The target is adenylylsulfate kinase from Thalassospira: MLIILGGLPGCGKSTLAEKLARAMPAMWLRIDSIEQALRDADAQYGTGNREMGPEGYMVAYRVAEDNLRLGQFVIADSVNPIAITRDAWREVAGRAQTRFCEIELVCSDAALHRQRIETRISTVENLKLPDWQAVLAREYEPWQGTPLVLDSALNDADTLFQQALEYIKDAVRV

The starting design is an 82-residue minibinder: MSLAARLRSSPSRRRLHERYGVSPAAVFFDSDSEYQRSPEGARRFIRLYARLAARRRGRDGDDDEEDLEELLDEIFDEVNAQ

A model of the two together, with the target as the first chain:
């Protein structure tokens, strides 16, 4: 099964993804890690002048499909701000002949969300993080369909993890 | 002005959205990172998602590929003129 995450920076996606990956277990495909590795490799072994295109996503889709075909759980960890990126992940599950579920992380307390953006430190070495104004400026479409919506302003990380895990268990039984 | 803001101002972006359902400025923000993409990188990124959308709609022939590249030329000419 593919677990498709979504949500703006600072809403708790990577924290949830890591907890799920340890517990299930599942493969954690964090787009930030893949893209940063490609940037680092170009800086060290390439020209340092090539700007990143979709290469990180093409890697992630291929790796996800291979592991889903083996019957493994895969967590797609990215913002997923628009329908076409969400559809691309759904198509990965379709090609692998497996199911998917969708979990959206939100932070309904704007002051808390801002504080998280302004104080957070990335676990991805060298990753450049957005400031609060950059987060506010991001386009983010409403989800079409019925994702599980988890609010990190209302519940702590352990509660969100238990809710996600129960949702995934229910999705597996259908 | 950022590349994303220039893409939002491109008149031809509307045809990209109408034909393929792609919002080109939003694609830059699919990760937590704030890395800016070059016009060349952004074009390749938008092309990926436009091709995926075209295959879903059964429009993946050579003529559609040529039409997509012409539309991308128009968009990026408009972006570069800003």
């Amino acid at each position: 099964m593919l677990i498709i995450l979504g949500g703006l920076p600072g809403c708790g996606k990577s924290t949830l993804a890591e907890k799920l990956a340890r517990a299930m277990p599942a493969m954690w495909l964090r787009i930030d890690s893949i893209e940063q590795a490609l940037r680092d490799a170009d800086a060290q072994y390439g020209t340092g002048n090539r700007e990143m295109g979709p290469e990180g996503y093409m890697v992630a889709y291929r790796v996800a499909e291979d592991n889903l075909r083996l019957g493994q759980f895969v967590i797609a960890d990215s913002v997923n701000p628009i329908a076409i990126t969400r559809d691309a992940w759904r198509e990965v599950a379709g090609r692998a002949q497996t199911r998917f579920c969708e979990i959206e992380l939100v932070c309904s307390d704007a002051a808390l969300h801002r504080q998280r953006i302004e104080t957070r430190i990335s676990t991805v070495e060298n990753l450049k993080l957005p400031d609060w104004q950059a987060v506010l400026a991001r386009e983010y479409e409403p989800w079409q369909g019925t994702p599980l919506v988890l609010d990190s302003a209302l519940n702590d990380a352990d509660t969100l993890f238990q809710q996600a895990l129960e949702y995934i268990k229910d999705a597996v039984r259908v | 002005m950022s590349l994303a803001a220039r893409l939002r101002s491109s008149p031809s972006r509307r045809r990209l959205h109408e034909r393929y359902g792609v919002s080109p400025a939003a694609v830059f923000f699919d990760s937590d990172s704030e890395y800016q993409r070059s016009p060349e990188g952004a074009r390749r990124f938008i092309r990926l998602y436009a091709r995926l959308a075209a295959r879903r709609r059964g429009r993946d022939g050579d003529d559609d590929e040529e039409d997509l590249e012409e539309l991308l030329d128009e968009i990026f000419d408009e972006v570069n003129a800003q």

The site has two chemical characters. Binder helix 4 lies against a largely nonpolar target surface that includes Pro54, Tyr57 and Ile84, while the preceding binder loop runs among charged target residues such as Glu35, Arg120 and Arg138. All structures and binding effects here, however believable, are computed rather than measured.

## Variant 1: position 48

The edit p.Leu48Phe improves predicted binding. In helix 4, leucine touches only target Pro54, whereas phenylalanine also reaches Met58 and Tyr61. The larger ring probably covers this hydrophobic patch more fully, although contacts also shift around binder Tyr35. This variant becomes the working design.

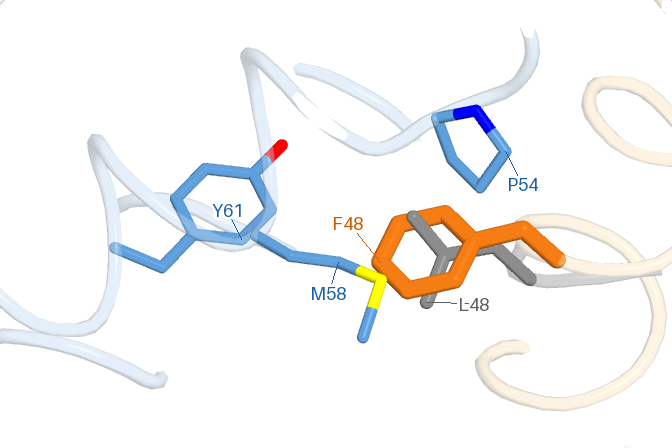
The p.Leu48Phe edit, with the old side chain gray, the new one orange, and target Pro54, Met58 and Tyr61 blue. Throughout, dashed lines are the polar contacts of just the one model drawn; the text goes by what most predictions agree on, which may be fewer bonds.

## Variant 2: position 22

With p.Val22Ile, predicted binding is essentially unchanged. This loop valine only grazes target Ile84. The longer isoleucine rests against it, but the contact apparently adds little, and valine stays.

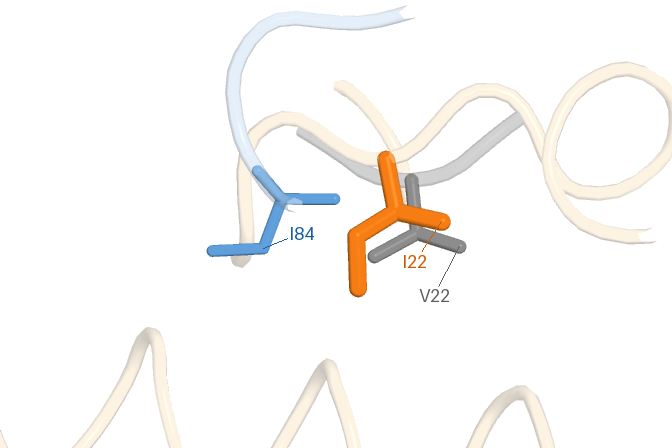
The p.Val22Ile edit beside target Ile84.

## Variant 3: positions 8 and 34

Together, p.Arg8Leu and p.Glu34Arg greatly reduce predicted binding. In helix 1, Leu8 cannot replace arginine's hydrogen bond to the backbone of target Ala137. In the loop, Arg34 lies along target Lys128, Leu129 and Pro130, but reversing the charge removes the salt bridge to target Arg138. Either loss could be responsible, and neither edit is kept.

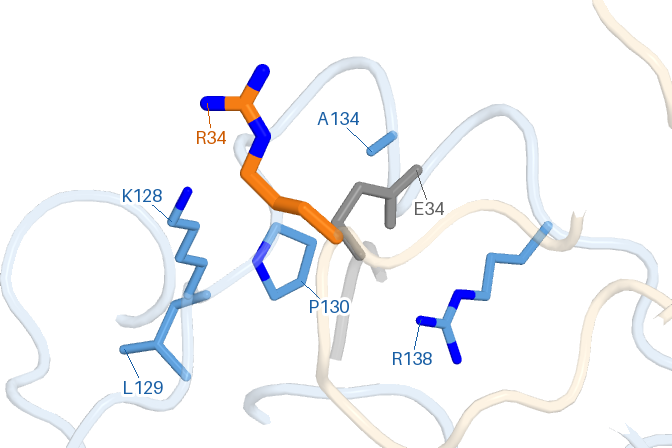
The p.Glu34Arg edit with target Lys128, Leu129, Pro130 and Arg138.

## Variant 4: position 23

Predicted binding is about the same after p.Ser23Asp. The loop serine hydrogen-bonds to target Glu139, while aspartate places a like charge beside it. This normally unfavorable exchange seems tolerated here, but it is not adopted.

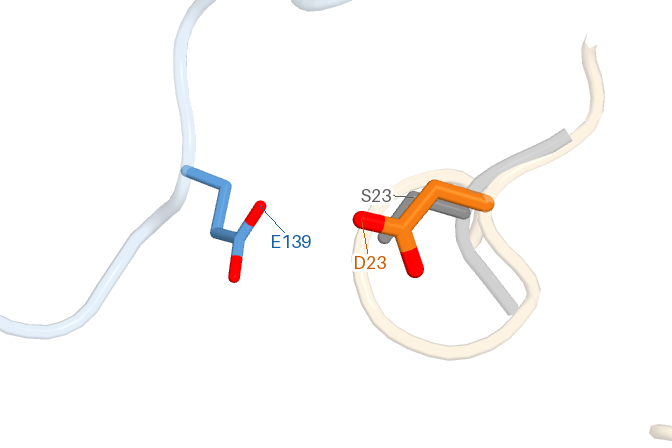
The p.Ser23Asp edit beside target Glu139.

## Variant 5: position 45

With p.Phe45Leu, predicted binding is improved. Both side chains contact target Gly53, Pro54 and Tyr57, so local contacts do not explain the gain. Farther along helix 4, binder Leu52 now meets target Ile84 and Ala88, suggesting that the smaller residue lets the helix settle differently. The edit joins the working design.

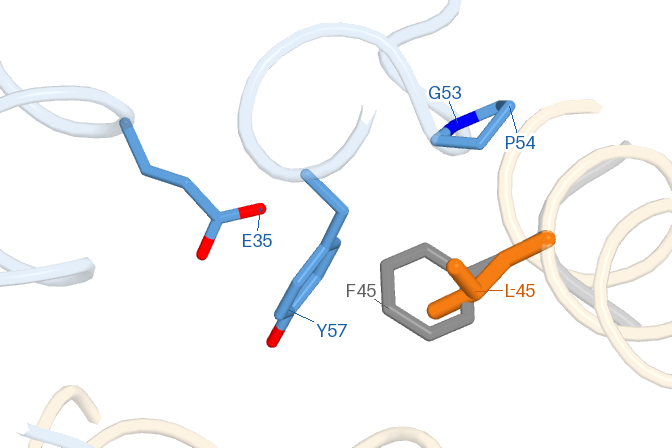
The p.Phe45Leu edit with target Glu35, Gly53, Pro54 and Tyr57.

## Variant 6: position 56

The edit p.Arg56Lys leaves predicted binding roughly unchanged. From helix 4, arginine forms salt bridges with target Asp87 and Glu91, while lysine pairs only with Asp87. Retaining the positive charge may be enough. Arginine stays.

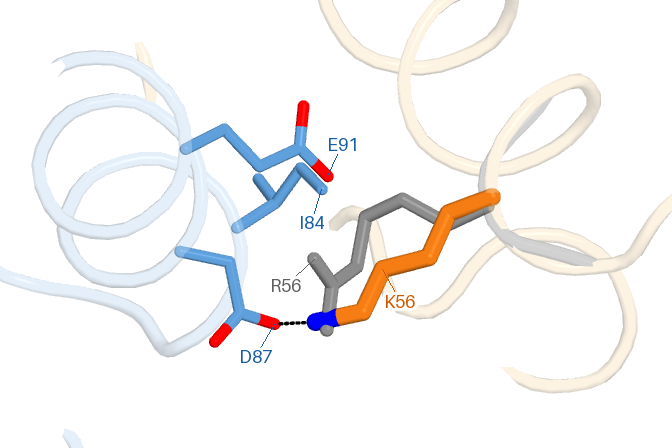
The p.Arg56Lys edit with target Ile84, Asp87 and Glu91.

## Variant 7: position 49

After p.Tyr49Phe, predicted binding is much as before. Removing the hydroxyl costs this helix 4 residue its hydrogen bond to target Tyr61, but the ring still meets target Ile84 and Thr85 and adds Tyr57. The hydroxyl appears dispensable. This variant is set aside.

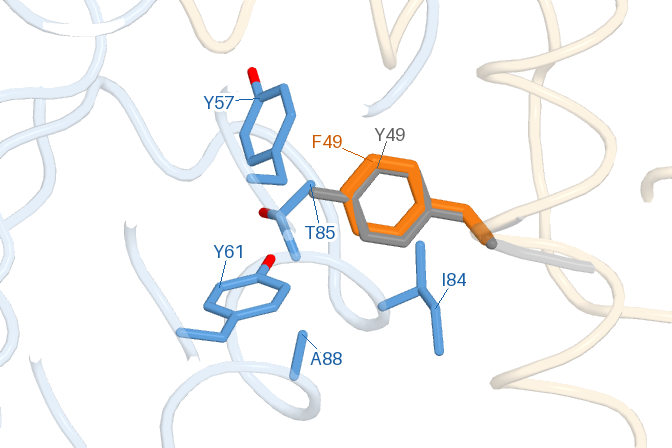
The p.Tyr49Phe edit among target Tyr57, Tyr61, Ile84 and Thr85.

## Variant 8: position 33

Predicted binding is sharply reduced by p.Ser33Val. Serine touches target Leu127 and hydrogen-bonds through its backbone to target Arg138; valine instead touches target Ala134. Neighboring binder Asp32 also loses a salt bridge to target Lys13 and a backbone hydrogen bond to target Arg138. The branched, nonpolar side chain may disturb the loop's shape, and serine is retained.

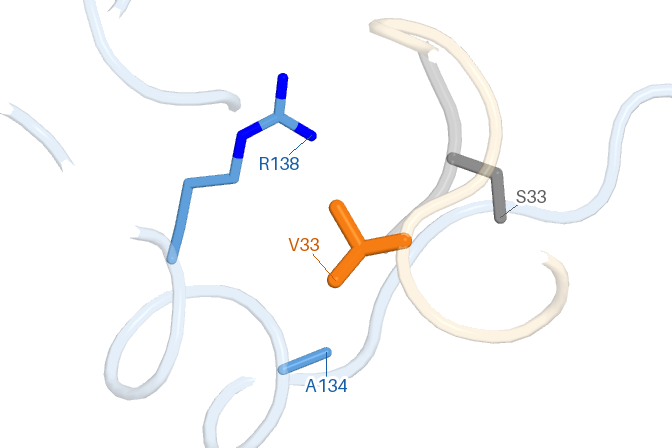
The p.Ser33Val edit near target Ala134 and Arg138, with the old binder superimposed on the new pose.

## Variant 9: position 30

The edit p.Asp30Leu greatly reduces predicted binding. This loop aspartate hydrogen-bonds to target Tyr57, Ser78 and the backbone of Asn80, while its own backbone pairs with target Val79. Leucine is similar in shape, but its side chain cannot accept hydrogen bonds, which probably undoes the network. The variant cannot be placed reliably on the target, so its contacts are unknown, and it is discarded.

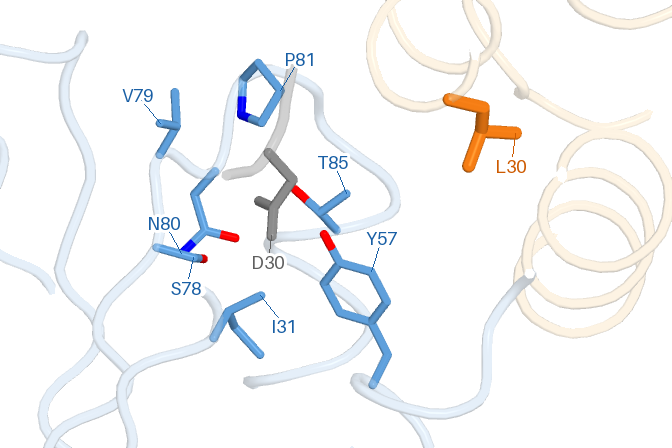
The p.Asp30Leu edit superimposed on the earlier pose, with target Tyr57, Ser78, Val79 and Asn80.

## Variant 10: position 27

With p.Val27Asn, predicted binding is strongly reduced. Both residues merely brush target Ile82, so direct contact offers little explanation. Elsewhere, binder Ser23, Asp30 and Asp32 lose hydrogen bonds to the target. Asparagine may unsettle helix 3 and its flanking loops. Valine stays.

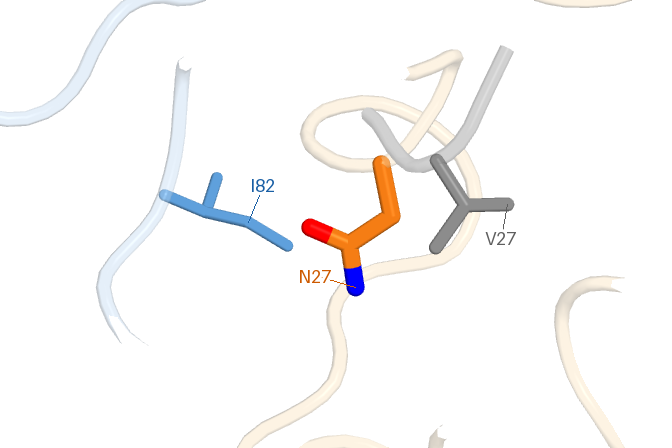
The p.Val27Asn edit beside target Ile82.

## Variant 11: position 49

Predicted binding is effectively unchanged by p.Tyr49Trp. Tryptophan gives up the hydrogen bond to target Tyr61 but extends the packing from target Ile84 and Thr85 to Tyr57, Tyr61 and Ala88. There seems to be room for a larger ring, without a clear reward for filling it. The edit is not kept.

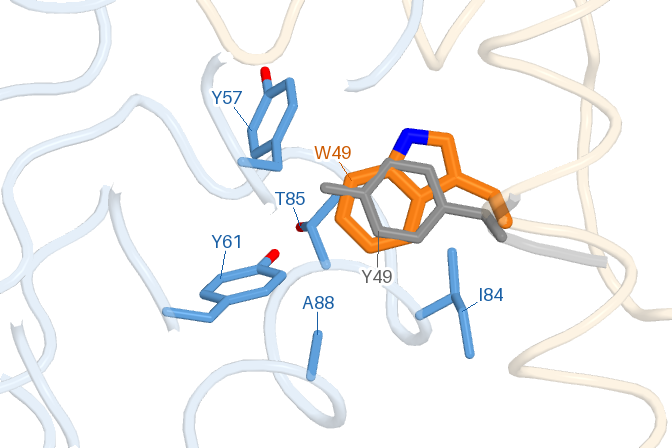
The p.Tyr49Trp edit among target Tyr57, Tyr61, Ile84, Thr85 and Ala88.

## Variant 12: position 48

The edit p.Phe48Leu restores the starting residue, and predicted binding is greatly reduced. Contact with target Pro54 survives, but Met58 and Tyr61 are out of reach. This reversal supports the packing explanation for variant 1, and phenylalanine remains.

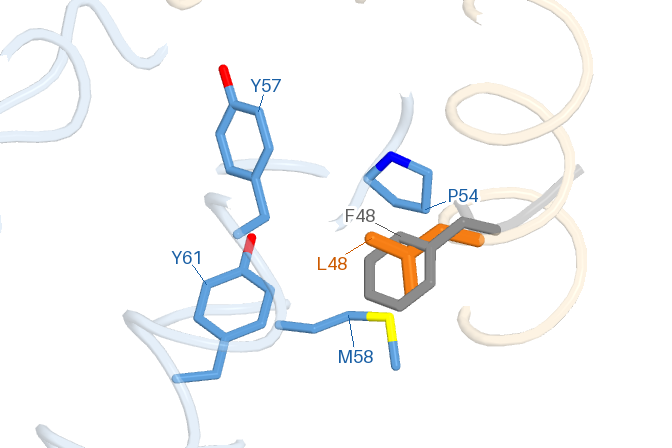
The p.Phe48Leu edit with target Pro54, Tyr57, Met58 and Tyr61.

## Variant 13: position 48

After p.Phe48Val, predicted binding is sharply reduced. Like leucine, valine keeps target Pro54 and loses Met58 and Tyr61. Hydrophobicity alone thus seems insufficient without the reach to span the patch. The working design keeps Phe48.

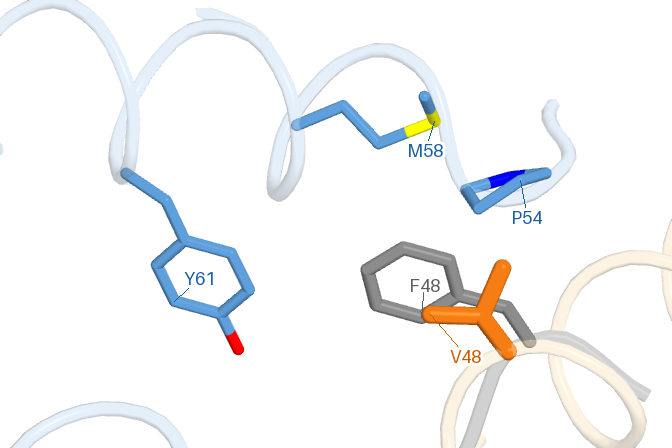
The p.Phe48Val edit with target Pro54, Met58 and Tyr61.

## Variant 14: positions 29 and 49

Combining p.Phe29Gln and p.Tyr49Phe improves predicted binding. In helix 3, Gln29 preserves the packing and backbone hydrogen bond with target Arg138. Binder Phe49 again trades a hydrogen bond to target Tyr61 for contact with Tyr57.

Because p.Tyr49Phe alone is neutral in variant 7, the gain seems to involve Gln29, either independently or in concert with Phe49. The contacts show no clear mechanism. Both edits enter the working design.

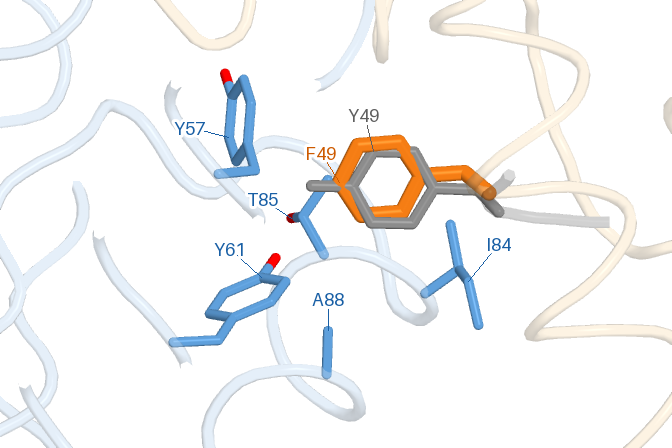
The p.Tyr49Phe edit with target Tyr57, Tyr61, Ile84, Thr85 and Ala88.

## Variant 15: positions 40 and 52

The pair p.Glu40Arg and p.Leu52Ile leaves predicted binding about unchanged. In helix 4, Arg40 replaces a like-charge encounter with target Glu51 by a salt bridge, while Ile52 keeps target Ile84 but loses Ala88. The effects may cancel, or both may be small. Neither edit is carried forward.

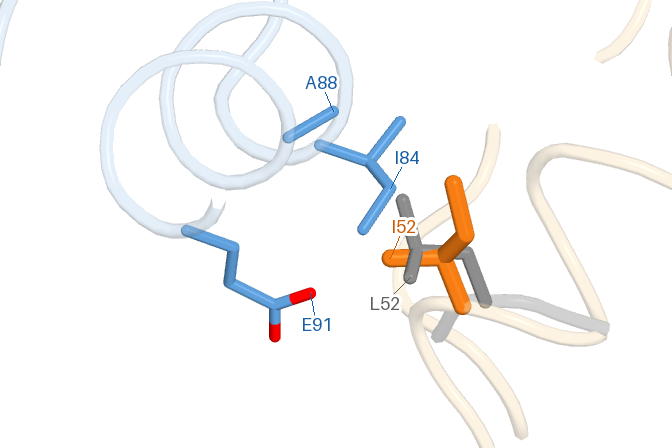
The p.Leu52Ile edit with target Ile84, Ala88 and Glu91.

## Variant 16: positions 32 and 40

With p.Asp32Leu and p.Glu40Asn, predicted binding is greatly reduced. Although binder Asp32 lies near the target's own Asp32, it forms salt bridges with target Arg120 and Arg138, which leucine cannot do. Binder Glu40 sits against the like-charged target Glu51, so neutralizing it seems the less likely cause. However, the edits are not tested separately, and the variant has no dependable modelled placement. Both are dropped.

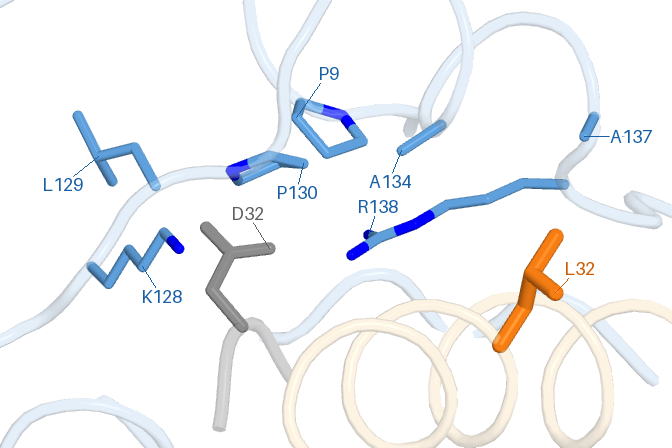
The p.Asp32Leu edit superimposed on the earlier pose, with target Pro9, Pro130 and Arg138.

## What the target wants

The best design is variant 14, carrying p.Phe29Gln, p.Phe45Leu, p.Leu48Phe and p.Tyr49Phe. Its predicted binding is greatly improved over the start, and its interface is modelled with confidence.

Its sequence is: MSLAARLRSSPSRRRLHERYGVSPAAVFQDSDSEYQRSPEGARRLIRFFARLAARRRGRDGDDDEEDLEELLDEIFDEVNAQ

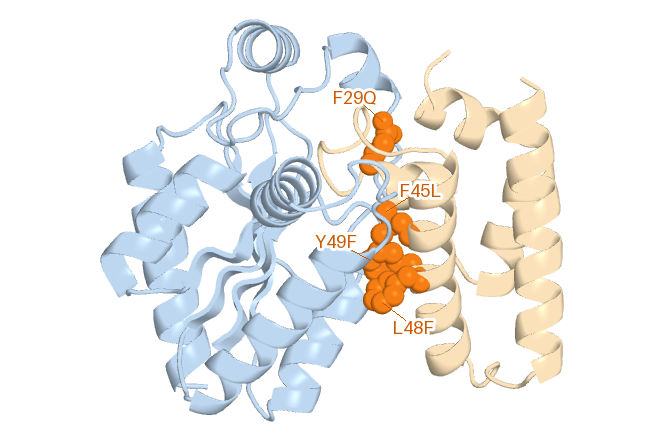
The final complex, with the target pale blue, the binder pale orange, and side chains that differ from the start as orange spheres.

On binder helix 4, the predictions favor nonpolar side chains of the appropriate size: phenylalanine at 48 to span target Pro54, Met58 and Tyr61, but leucine at 45. Position 49 accepts any of the three aromatic residues tried, and 56 accepts arginine or lysine opposite target Asp87. In helix 3, glutamine at 29 is favored alongside Phe49.

In the binder loop, the predictions favor polar side chains: Asp30 for its hydrogen-bond network and a small serine at 33. Acids at 32 and 34 appear to suit the target's arginines, though that evidence comes from paired edits. The changes to avoid are smaller aliphatic residues at 48, nonpolar replacements in this loop, asparagine at 27 and, more tentatively, charge reversal at 34 or loss of binder Arg8.